Biochemist: The target is large ribosomal subunit protein uL18 from Verrucomicrobiota: MKLSKKKELSQKRRWRIRKKVNGTGDRPRVCVRFTNKNIHAQCIDDEKSHTLLGIATTHSDYKDILPNVGGAEKFGSAFGSKIKGAGVSSIVFDRAGRKYHGCVKAFADALRKEGLQF

The starting nanobody, numbered sequentially like the target, is: DVQLQESGGGLVQAGGSLRLSCAASGSIDDAIVVGWWRQAPGKEREFVARIGPGGVIYLADSVKGRFTISIDSAENTLALQMNRLKPEDTAVYYCFAIDDRLYWGQGTQVTVSS

Computed backbone of the complex, before any changes:
């Protein structure tokens, strides 16, 4: 009973988080992570539990993009272009609880400039 | 670089069927996303269908139940089966693939007459 109840409470917490930020095939979830050296982003269909597209500055195509405001803008433009090309026009942007400013804002603004609605 | 070439377009009466094919110069299975867009005269391009990672298929609402998208790995082609065609399906159909970048075909004309 203790392990079952603990597992149940953990599952309910994850469900509440997903209800607030949940992507679909028509309106996938885009999330971004800034580390000291890199930027990582994913475009996710939570209903199918699949990543539609992923991008990272660890890849040779993007290695010159720094994890700062200017880099976030460039990275967001590149990713936004791929997402649009896949037939996606509307997304759910997931800041992972972070404040909407700085690099996260620059990335999101670049996605909007590419024509993604959110 | 991946080269894409569409074929199978043509003139068909409303209610008819057509099957489009897209041949790829590289392995189509190596692409992350493959699919179809279309452009009617005087309109912007419209998404039609895609196959993404895990084989997950998405179809535009306007074509659900009428169009089927598939990959033939043996022939290295992407196909679009179009049934119950309507005059509003008249467009140039473009194959696309996403891997390191976004690749487009040259397009094939589909004309649906009343």
């Amino acid at each position: 009973m203790k392990l079952s109840k603990k597992k149940e409470l953990s599952q309910k917490r994850r469900w509440r988080i997903r209800k607030k930020v949940n992507g679909t095939g028509d309106r996938p979830r885009v999330c971004v992570r800034f580390t000291n050296k890199n930027i990582h982003a994913q475009c996710i269909d939570d209903e199918k539990s699949h990543t539609l597209l992923g991008i990272a500055t660890t890849h040779s195509d993007y290695k010159d993009i720094l994890p700062n405001v200017g880099g976030a803008e460039k990275f967001g433009s590149a990713f936004g272009s791929k997402i649009k090309g896949a037939g996606v026009s509307s997304i759910v942007f997931d800041r992972a609880g972070r404040k909407y400013h700085g690099c996260v804002k620059a990335f999101a603004d670049a996605l909007r400039k590419e024509g993604l609605q959110f | 670089d991946v080269q894409l070439q569409e074929s199978g377009g043509g003139l068909v009466q409303a209610g008819g069927s057509l099957r489009l094919s897209c041949a790829a110069s590289g392995s189509i299975d190596d692409a992350i996303v493959v699919g179809w867009w279309r452009q009617a005269p005087g309109k912007e391009r419209e998404f039609v269908a895609r196959i993404g990672p895990g084989g997950v298929i998405y179809l535009a609402d306007s074509v659900k139940g009428r169009f089927t998208i598939s990959i033939d790995s043996a022939e290295n082609t992407l196909a679009l089966q179009m049934n119950r065609l309507k005059p509003e399906d008249t467009a140039v159909y473009y194959c696309f693939a996403i891997d390191d970048r976004l690749y487009w075909g040259q397009g094939t004309q589909v004309t649906v007459s009343s």

Structural biologist: All the structures and binding effects we discuss are computed, not measured.

Biochemist: In the binder, Ile57 in CDR2 has no steady contact, while Asp100 in CDR3 sits near the target's Asp61. What are isoleucine 57 to threonine and aspartate 100 to tyrosine likely to do to binding?

Structural biologist: Likely enhance it, so this design becomes the reference for further changes. Tyr100 packs against target Ile55, His59 and Tyr62, and its backbone hydrogen-bonds to Tyr62 and Lys82. Binder Arg101 gains a salt bridge with Asp61. Thr57 makes no steady contact, so replacing charge repulsion with packing probably helps, though neither change is isolated.

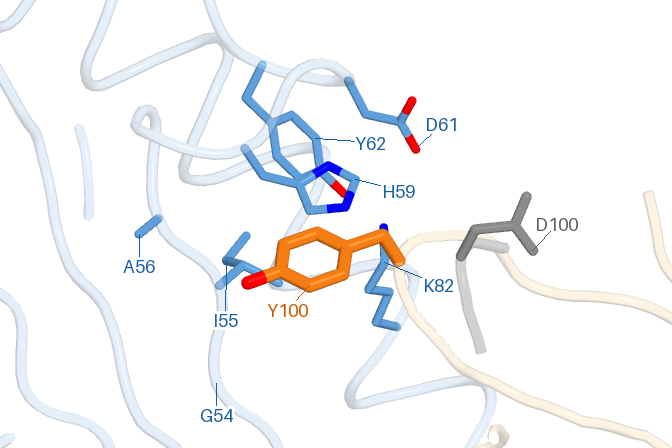
Aspartate 100 to tyrosine near target Ile55, His59, Asp61 and Tyr62, with the old side chain gray, the new one orange and target residues blue. In every panel, a dashed line is a polar contact in that particular model; the description keeps to bonds found in a majority of the models.

Biochemist: Ile32 in CDR1 only grazes target Leu52 and Leu53. If I introduce isoleucine 32 to glutamine, does predicted binding go down?

Structural biologist: No, it goes up, making this the reference. Gln32 packs against Leu53 and hydrogen-bonds to the backbone of target Gly54. Its amide plausibly satisfies an exposed strand edge, which a hydrocarbon cannot do.

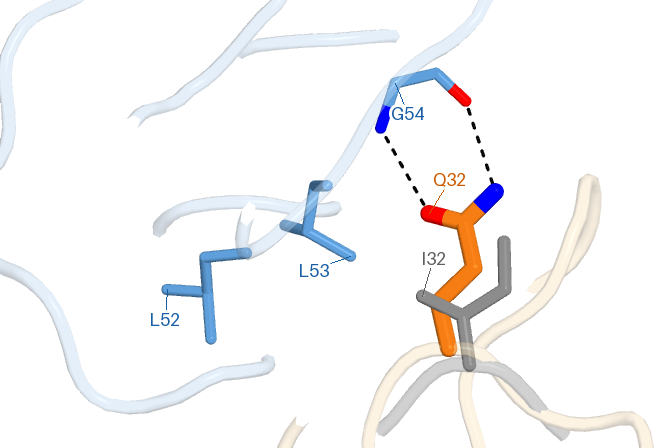
Isoleucine 32 to glutamine beside target Leu52, Leu53 and Gly54.

Biochemist: Val33 rests on target Leu52 and Leu53, and Asp99 brushes target Lys82. Hypothetically, would valine 33 to isoleucine with aspartate 99 to proline make binding worse or better?

Structural biologist: Worse, by prediction. Ile33 touches the same leucines and Pro99 nothing steadily, while binder Arg50 loses its packing on Leu52. Extra bulk or proline's rigid backbone could be responsible.

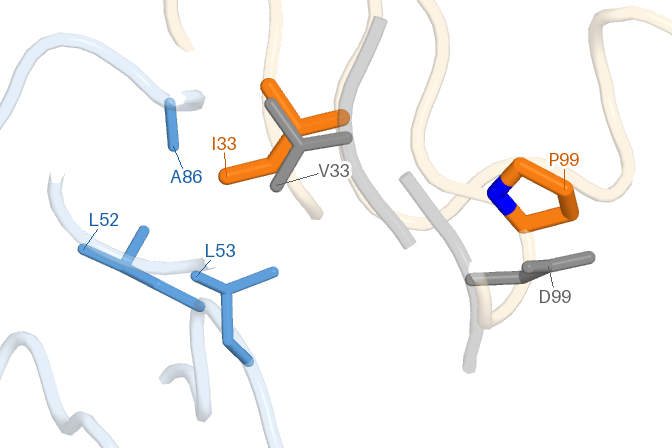
Valine 33 to isoleucine and aspartate 99 to proline near target Leu52, Leu53 and Ala86.

Biochemist: Tyr58 in CDR2 lies against target Gly25 and Asp26, hydrogen-bonding to the latter. Phe96 in CDR3 covers target Gly85 and Ala86. What should tyrosine 58 to arginine plus phenylalanine 96 to tyrosine do?

Structural biologist: Likely diminish binding. Arg58 forms a salt bridge with Asp26, and Tyr96 keeps the old packing, so the contacts don't explain it. An unsatisfied hydroxyl on Tyr96 is one possibility.

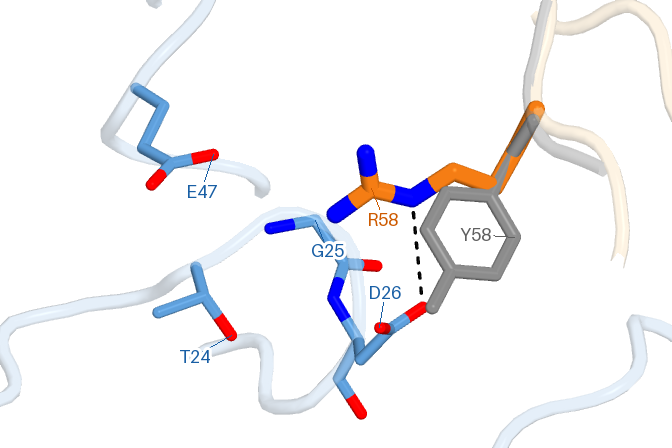
Tyrosine 58 to arginine near target Gly25 and Asp26.

Biochemist: Tyr100 packs against target Ile55, His59 and Tyr62. With tyrosine 100 to lysine, does modelled binding fall?

Structural biologist: Yes, it drops. The backbone hydrogen bonds survive, but the packing disappears, and no salt bridge forms with target Asp61. This spot seems to reward packing more than positive charge.

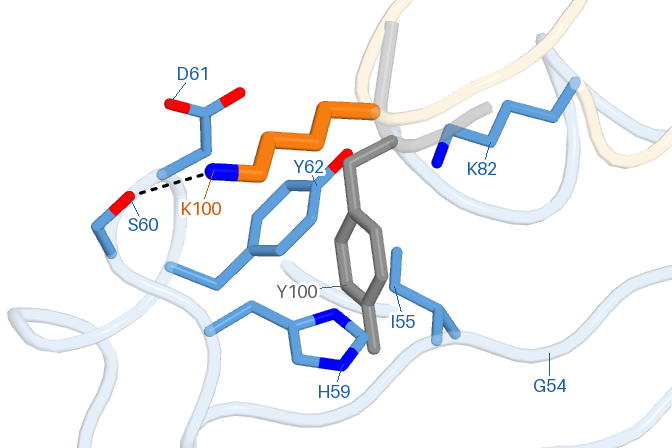
Tyrosine 100 to lysine near target Ile55, His59, Asp61 and Tyr62.

Biochemist: The binder's Gly54, in CDR2, hardly reaches target His50. Would glycine 54 to arginine weaken or strengthen binding?

Structural biologist: Neither, in the prediction, so the glycine stays. Arg54 packs on His50 and hydrogen-bonds to the target backbone at Lys48 and Ser49. Ordering such a flexible side chain may cost what those contacts gain.

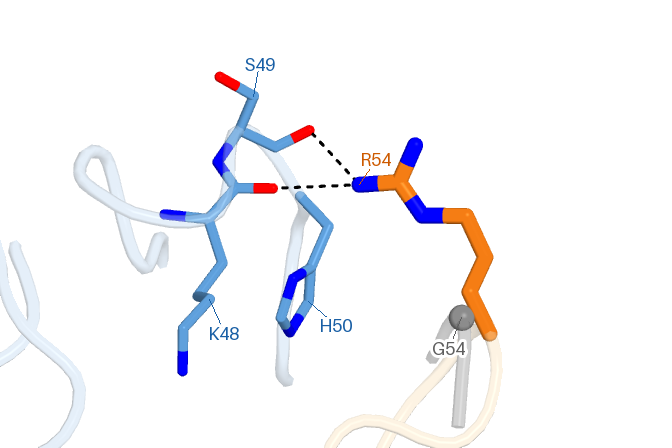
Glycine 54 to arginine beside target Lys48, Ser49 and His50.

Biochemist: Tyr58 meets target Gly25 and Asp26, and Tyr100 meets Ile55, His59 and Tyr62. What's the likely effect of tyrosine 58 to arginine with tyrosine 100 to valine?

Structural biologist: Likely next to none. Arg58 pairs with Asp26, while Val100 packs on target His59, Asp61 and Tyr62 and keeps its backbone bonds. A ring appears optional at 100. Arginine's acceptability here also casts suspicion on Tyr96 in the earlier pair.

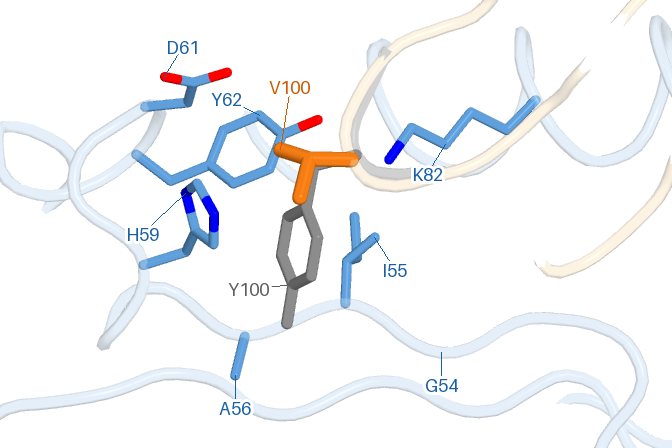
Tyrosine 100 to valine near target His59, Asp61 and Tyr62.

Biochemist: If I introduce only tyrosine 58 to histidine, at that contact with target Gly25 and Asp26, does predicted binding go down?

Structural biologist: No, it holds steady. His58 reproduces both the packing and the hydrogen bond, so a smaller polar ring apparently suffices.

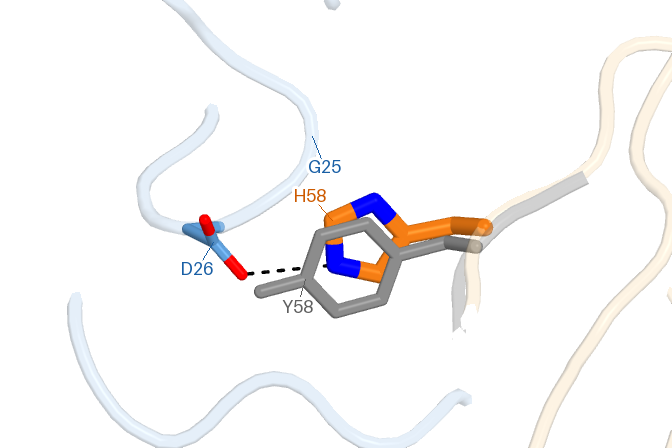
Tyrosine 58 to histidine beside target Gly25 and Asp26.

Biochemist: Arg50 in CDR2 hydrogen-bonds to the target backbone at Gly25 and Ala86 and leans on Leu52. Tyr58 also touches Gly25. Would arginine 50 to valine with tyrosine 58 to tryptophan be worse or better?

Structural biologist: Far worse, by prediction. No reliable binding arrangement emerges, so new contacts can't be read. Valine cannot bridge those backbone groups, which makes losing arginine my suspect, although tryptophan's bulk could contribute.

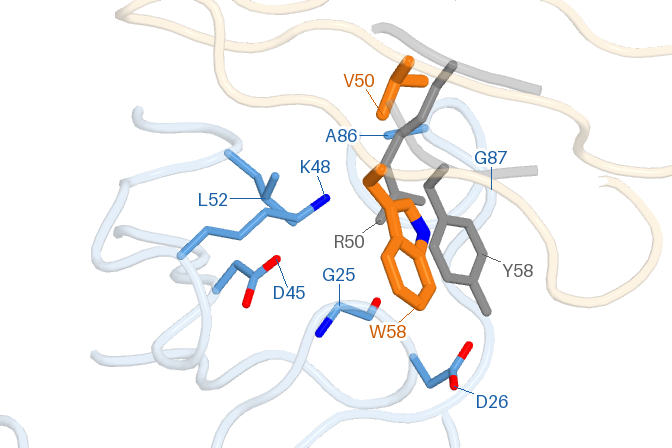
Arginine 50 to valine and tyrosine 58 to tryptophan near target Gly25, Asp26, Leu52 and Ala86.

Biochemist: Back at Tyr100, against target Ile55, His59 and Tyr62, what's tyrosine 100 to tryptophan likely to do?

Structural biologist: Likely nothing much. Trp100 keeps those contacts and adds a hydrogen bond to His59. The site seems to have room for a larger ring without rewarding it.

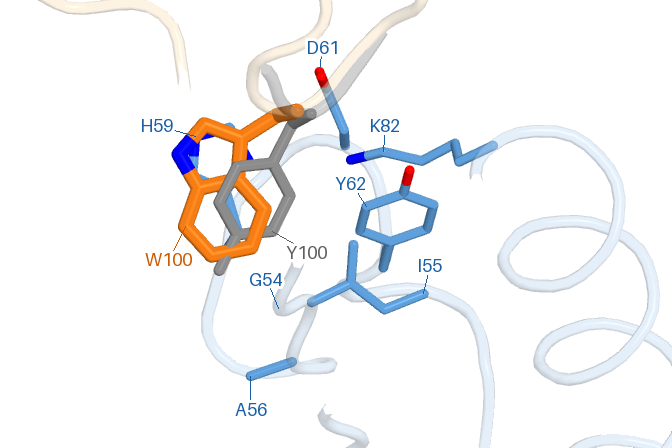
Tyrosine 100 to tryptophan near target Ile55, His59 and Tyr62.

Biochemist: Val56 in CDR2 packs on target Lys48 and His50. Does valine 56 to alanine lower the expected binding?

Structural biologist: No, it stays about level. Ala56 merely skims Lys48, suggesting that valine's packing contributes little.

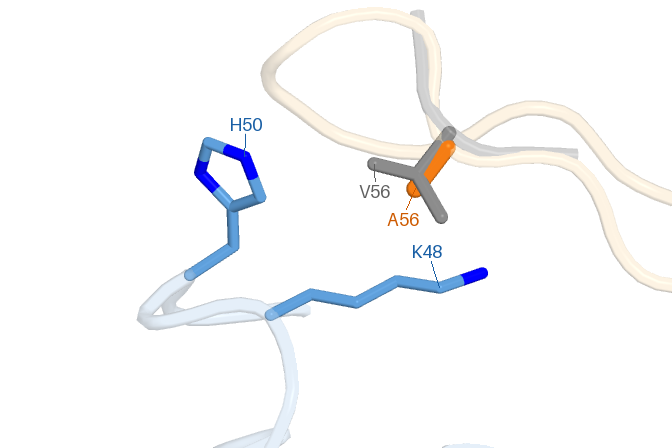
Valine 56 to alanine beside target Lys48 and His50.

Biochemist: Ile98 in CDR3 nestles among target Leu53, Lys82, Gly85 and Ala86. Would isoleucine 98 to lysine hurt or help?

Structural biologist: It's predicted to hurt badly, and the binder has no dependable placement. Lysine would probably bury a charge in a largely nonpolar site, beside the target's own positive Lys82.

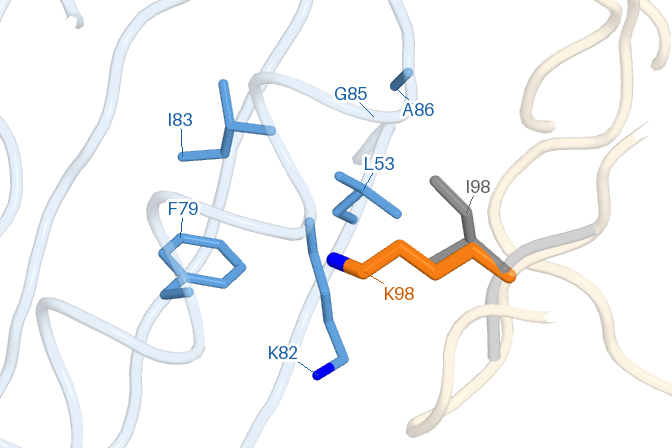
Isoleucine 98 to lysine, overlaid on the reference pose, near target Leu53, Lys82, Gly85 and Ala86.

Biochemist: The binder's Gly52, in CDR2, makes only glancing contact with target Leu52. What's glycine 52 to serine likely to do?

Structural biologist: Likely enhance binding, and this becomes the reference. Ser52 hydrogen-bonds to target His50. The backbone of binder Thr57 now bonds to target Lys48, and Arg50 packs on Ala86, although Val33 and Pro53 lose some packing on the target's leucines. The small hydroxyl may help seat CDR2.

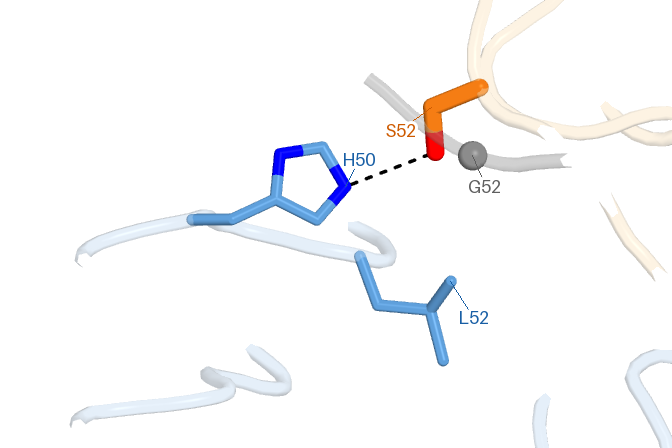
Glycine 52 to serine beside target His50 and Leu52.

Biochemist: Tyr58 still contacts target Gly25 and Asp26. If I introduce tyrosine 58 to glycine, does predicted binding go down?

Structural biologist: No, it holds roughly steady, and the reference keeps tyrosine. Gly58 has no lasting contact, and Thr57 loses its bond to target Lys48. Evidently the side chain at 58 is dispensable in these models.

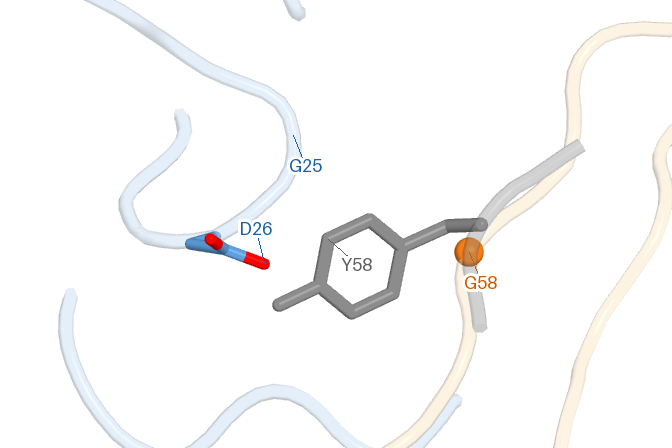
Tyrosine 58 to glycine near target Gly25 and Asp26.

Biochemist: Arg101 in CDR3 pairs with target Asp61, and Tyr58 bonds to Asp26. Would tyrosine 58 to arginine with arginine 101 to phenylalanine make things worse or better?

Structural biologist: Much worse in the prediction, and the binder docks differently. Phe101 lands around target Cys31, Arg33 and His40, while Arg58 bonds to the backbone of target Glu47. Since Arg58 is tolerated in another design, losing the Asp61 salt bridge is the likelier cause, though that isn't isolated.

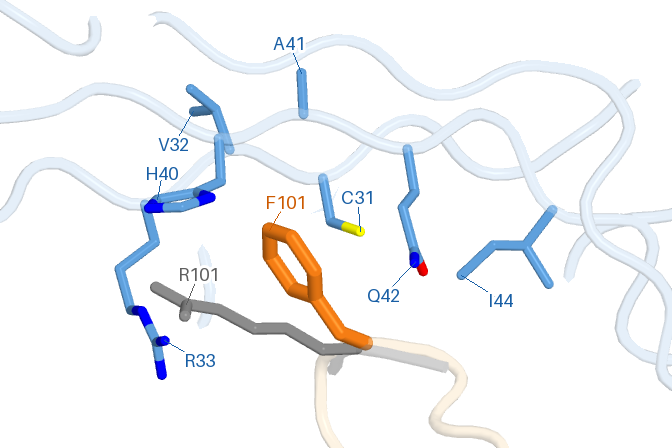
Arginine 101 to phenylalanine near target Cys31, Arg33 and His40, with the reference binder overlaid on this design's pose.

Biochemist: Ile98 touches target Leu53, Lys82, Gly85 and Ala86, and Tyr100 touches Ile55, His59 and Tyr62. What should I expect from isoleucine 98 to leucine plus tyrosine 100 to glutamate?

Structural biologist: Likely diminished binding. Leu98 keeps its contacts except Gly85. Glu100 retains packing only on His59, loses the backbone bond to Lys82 and puts negative charge near target Asp61 again. That repulsion is a plausible cause, but leucine may share the blame.

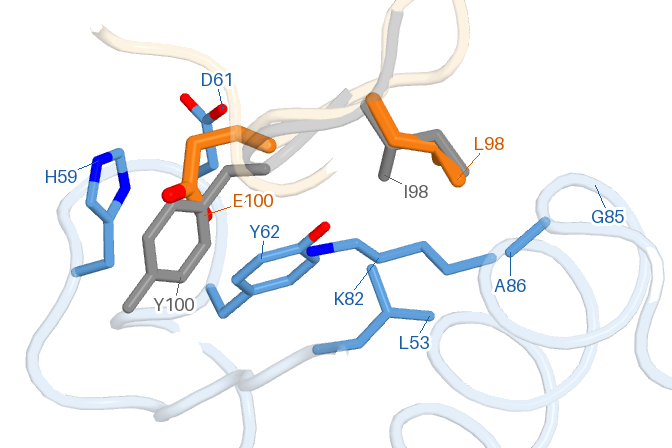
Isoleucine 98 to leucine and tyrosine 100 to glutamate near target Leu53, His59, Asp61 and Lys82.

Biochemist: Thr57 bonds through its backbone to target Lys48, and Phe96 rests on target Ala86. With threonine 57 to phenylalanine and phenylalanine 96 to glycine, does modelled binding fall?

Structural biologist: Yes, sharply. Neither new residue holds a contact, and binder Trp37 loses its packing on target Gly87. Removing the ring at 96 may hollow out the binding face, though Phe57 could also be disruptive.

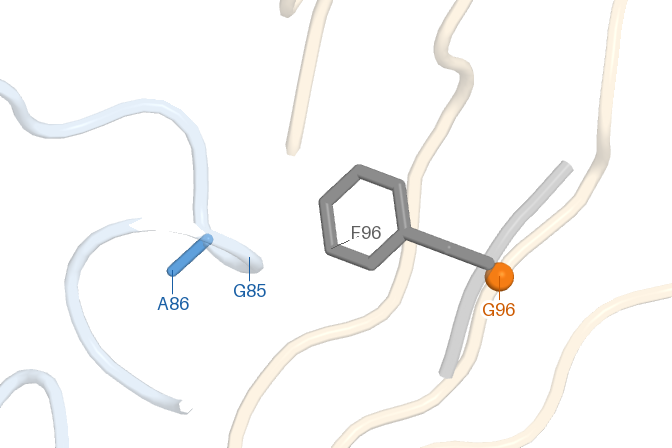
Phenylalanine 96 to glycine beside target Gly85 and Ala86.

Biochemist: Gln32 packs on target Leu53 and bonds to the Gly54 backbone, while Tyr58 contacts Gly25 and Asp26. Would glutamine 32 to isoleucine with tyrosine 58 to lysine be worse or better?

Structural biologist: Worse, by prediction. Lys58 forms a salt bridge with Asp26, and Ile32 still touches Leu53 but cannot make the hydrogen bond. Given glutamine's benefit on its own and the tolerance at 58, the reversion probably accounts for it.

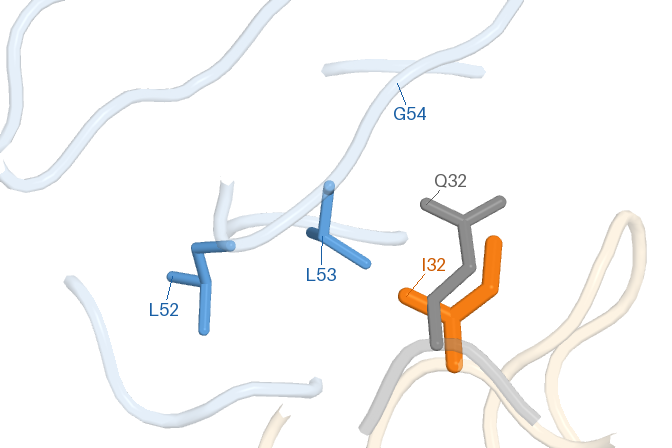
Glutamine 32 to isoleucine beside target Leu52, Leu53 and Gly54.

Biochemist: Which design comes out best overall?

Structural biologist: The one carrying Gln32, Ser52, Thr57 and Tyr100. It has a confidently modelled interface and is predicted to bind far better than the start: DVQLQESGGGLVQAGGSLRLSCAASGSIDDAQVVGWWRQAPGKEREFVARISPGGVTYLADSVKGRFTISIDSAENTLALQMNRLKPEDTAVYYCFAIDYRLYWGQGTQVTVSS

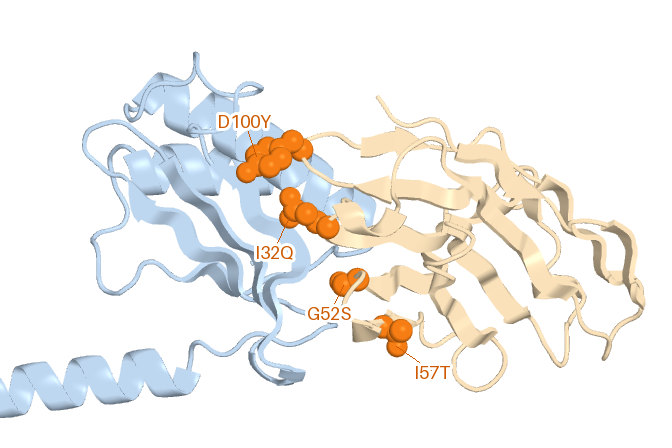
The final complex, with the target pale blue, the binder pale orange and side chains that differ from the start as orange spheres.

Biochemist: So what does this target want from a binder?

Structural biologist: The predictions favor nonpolar cover around target Gly85, Ala86 and Gly87, supplied by Phe96, Ile98 and the framework's Trp37 and Phe47, with Val33 against target Leu52. They favor well-placed hydrogen bonds: Arg50 to the target backbone at Gly25 and Ala86, Gln32 to that of Gly54, and Ser52 to His50. Near target Asp61, they favor an uncharged side chain that packs at binder position 100, with Arg101 providing the opposite charge.

Binder positions 54, 56 and 58 look permissive, and extra contacts at 54 or 58 bring no evident gain. Avoid lysine at 98 and either charge at 100. Be wary of removing Arg50, Phe96 or Arg101, although the evidence for each comes from paired changes.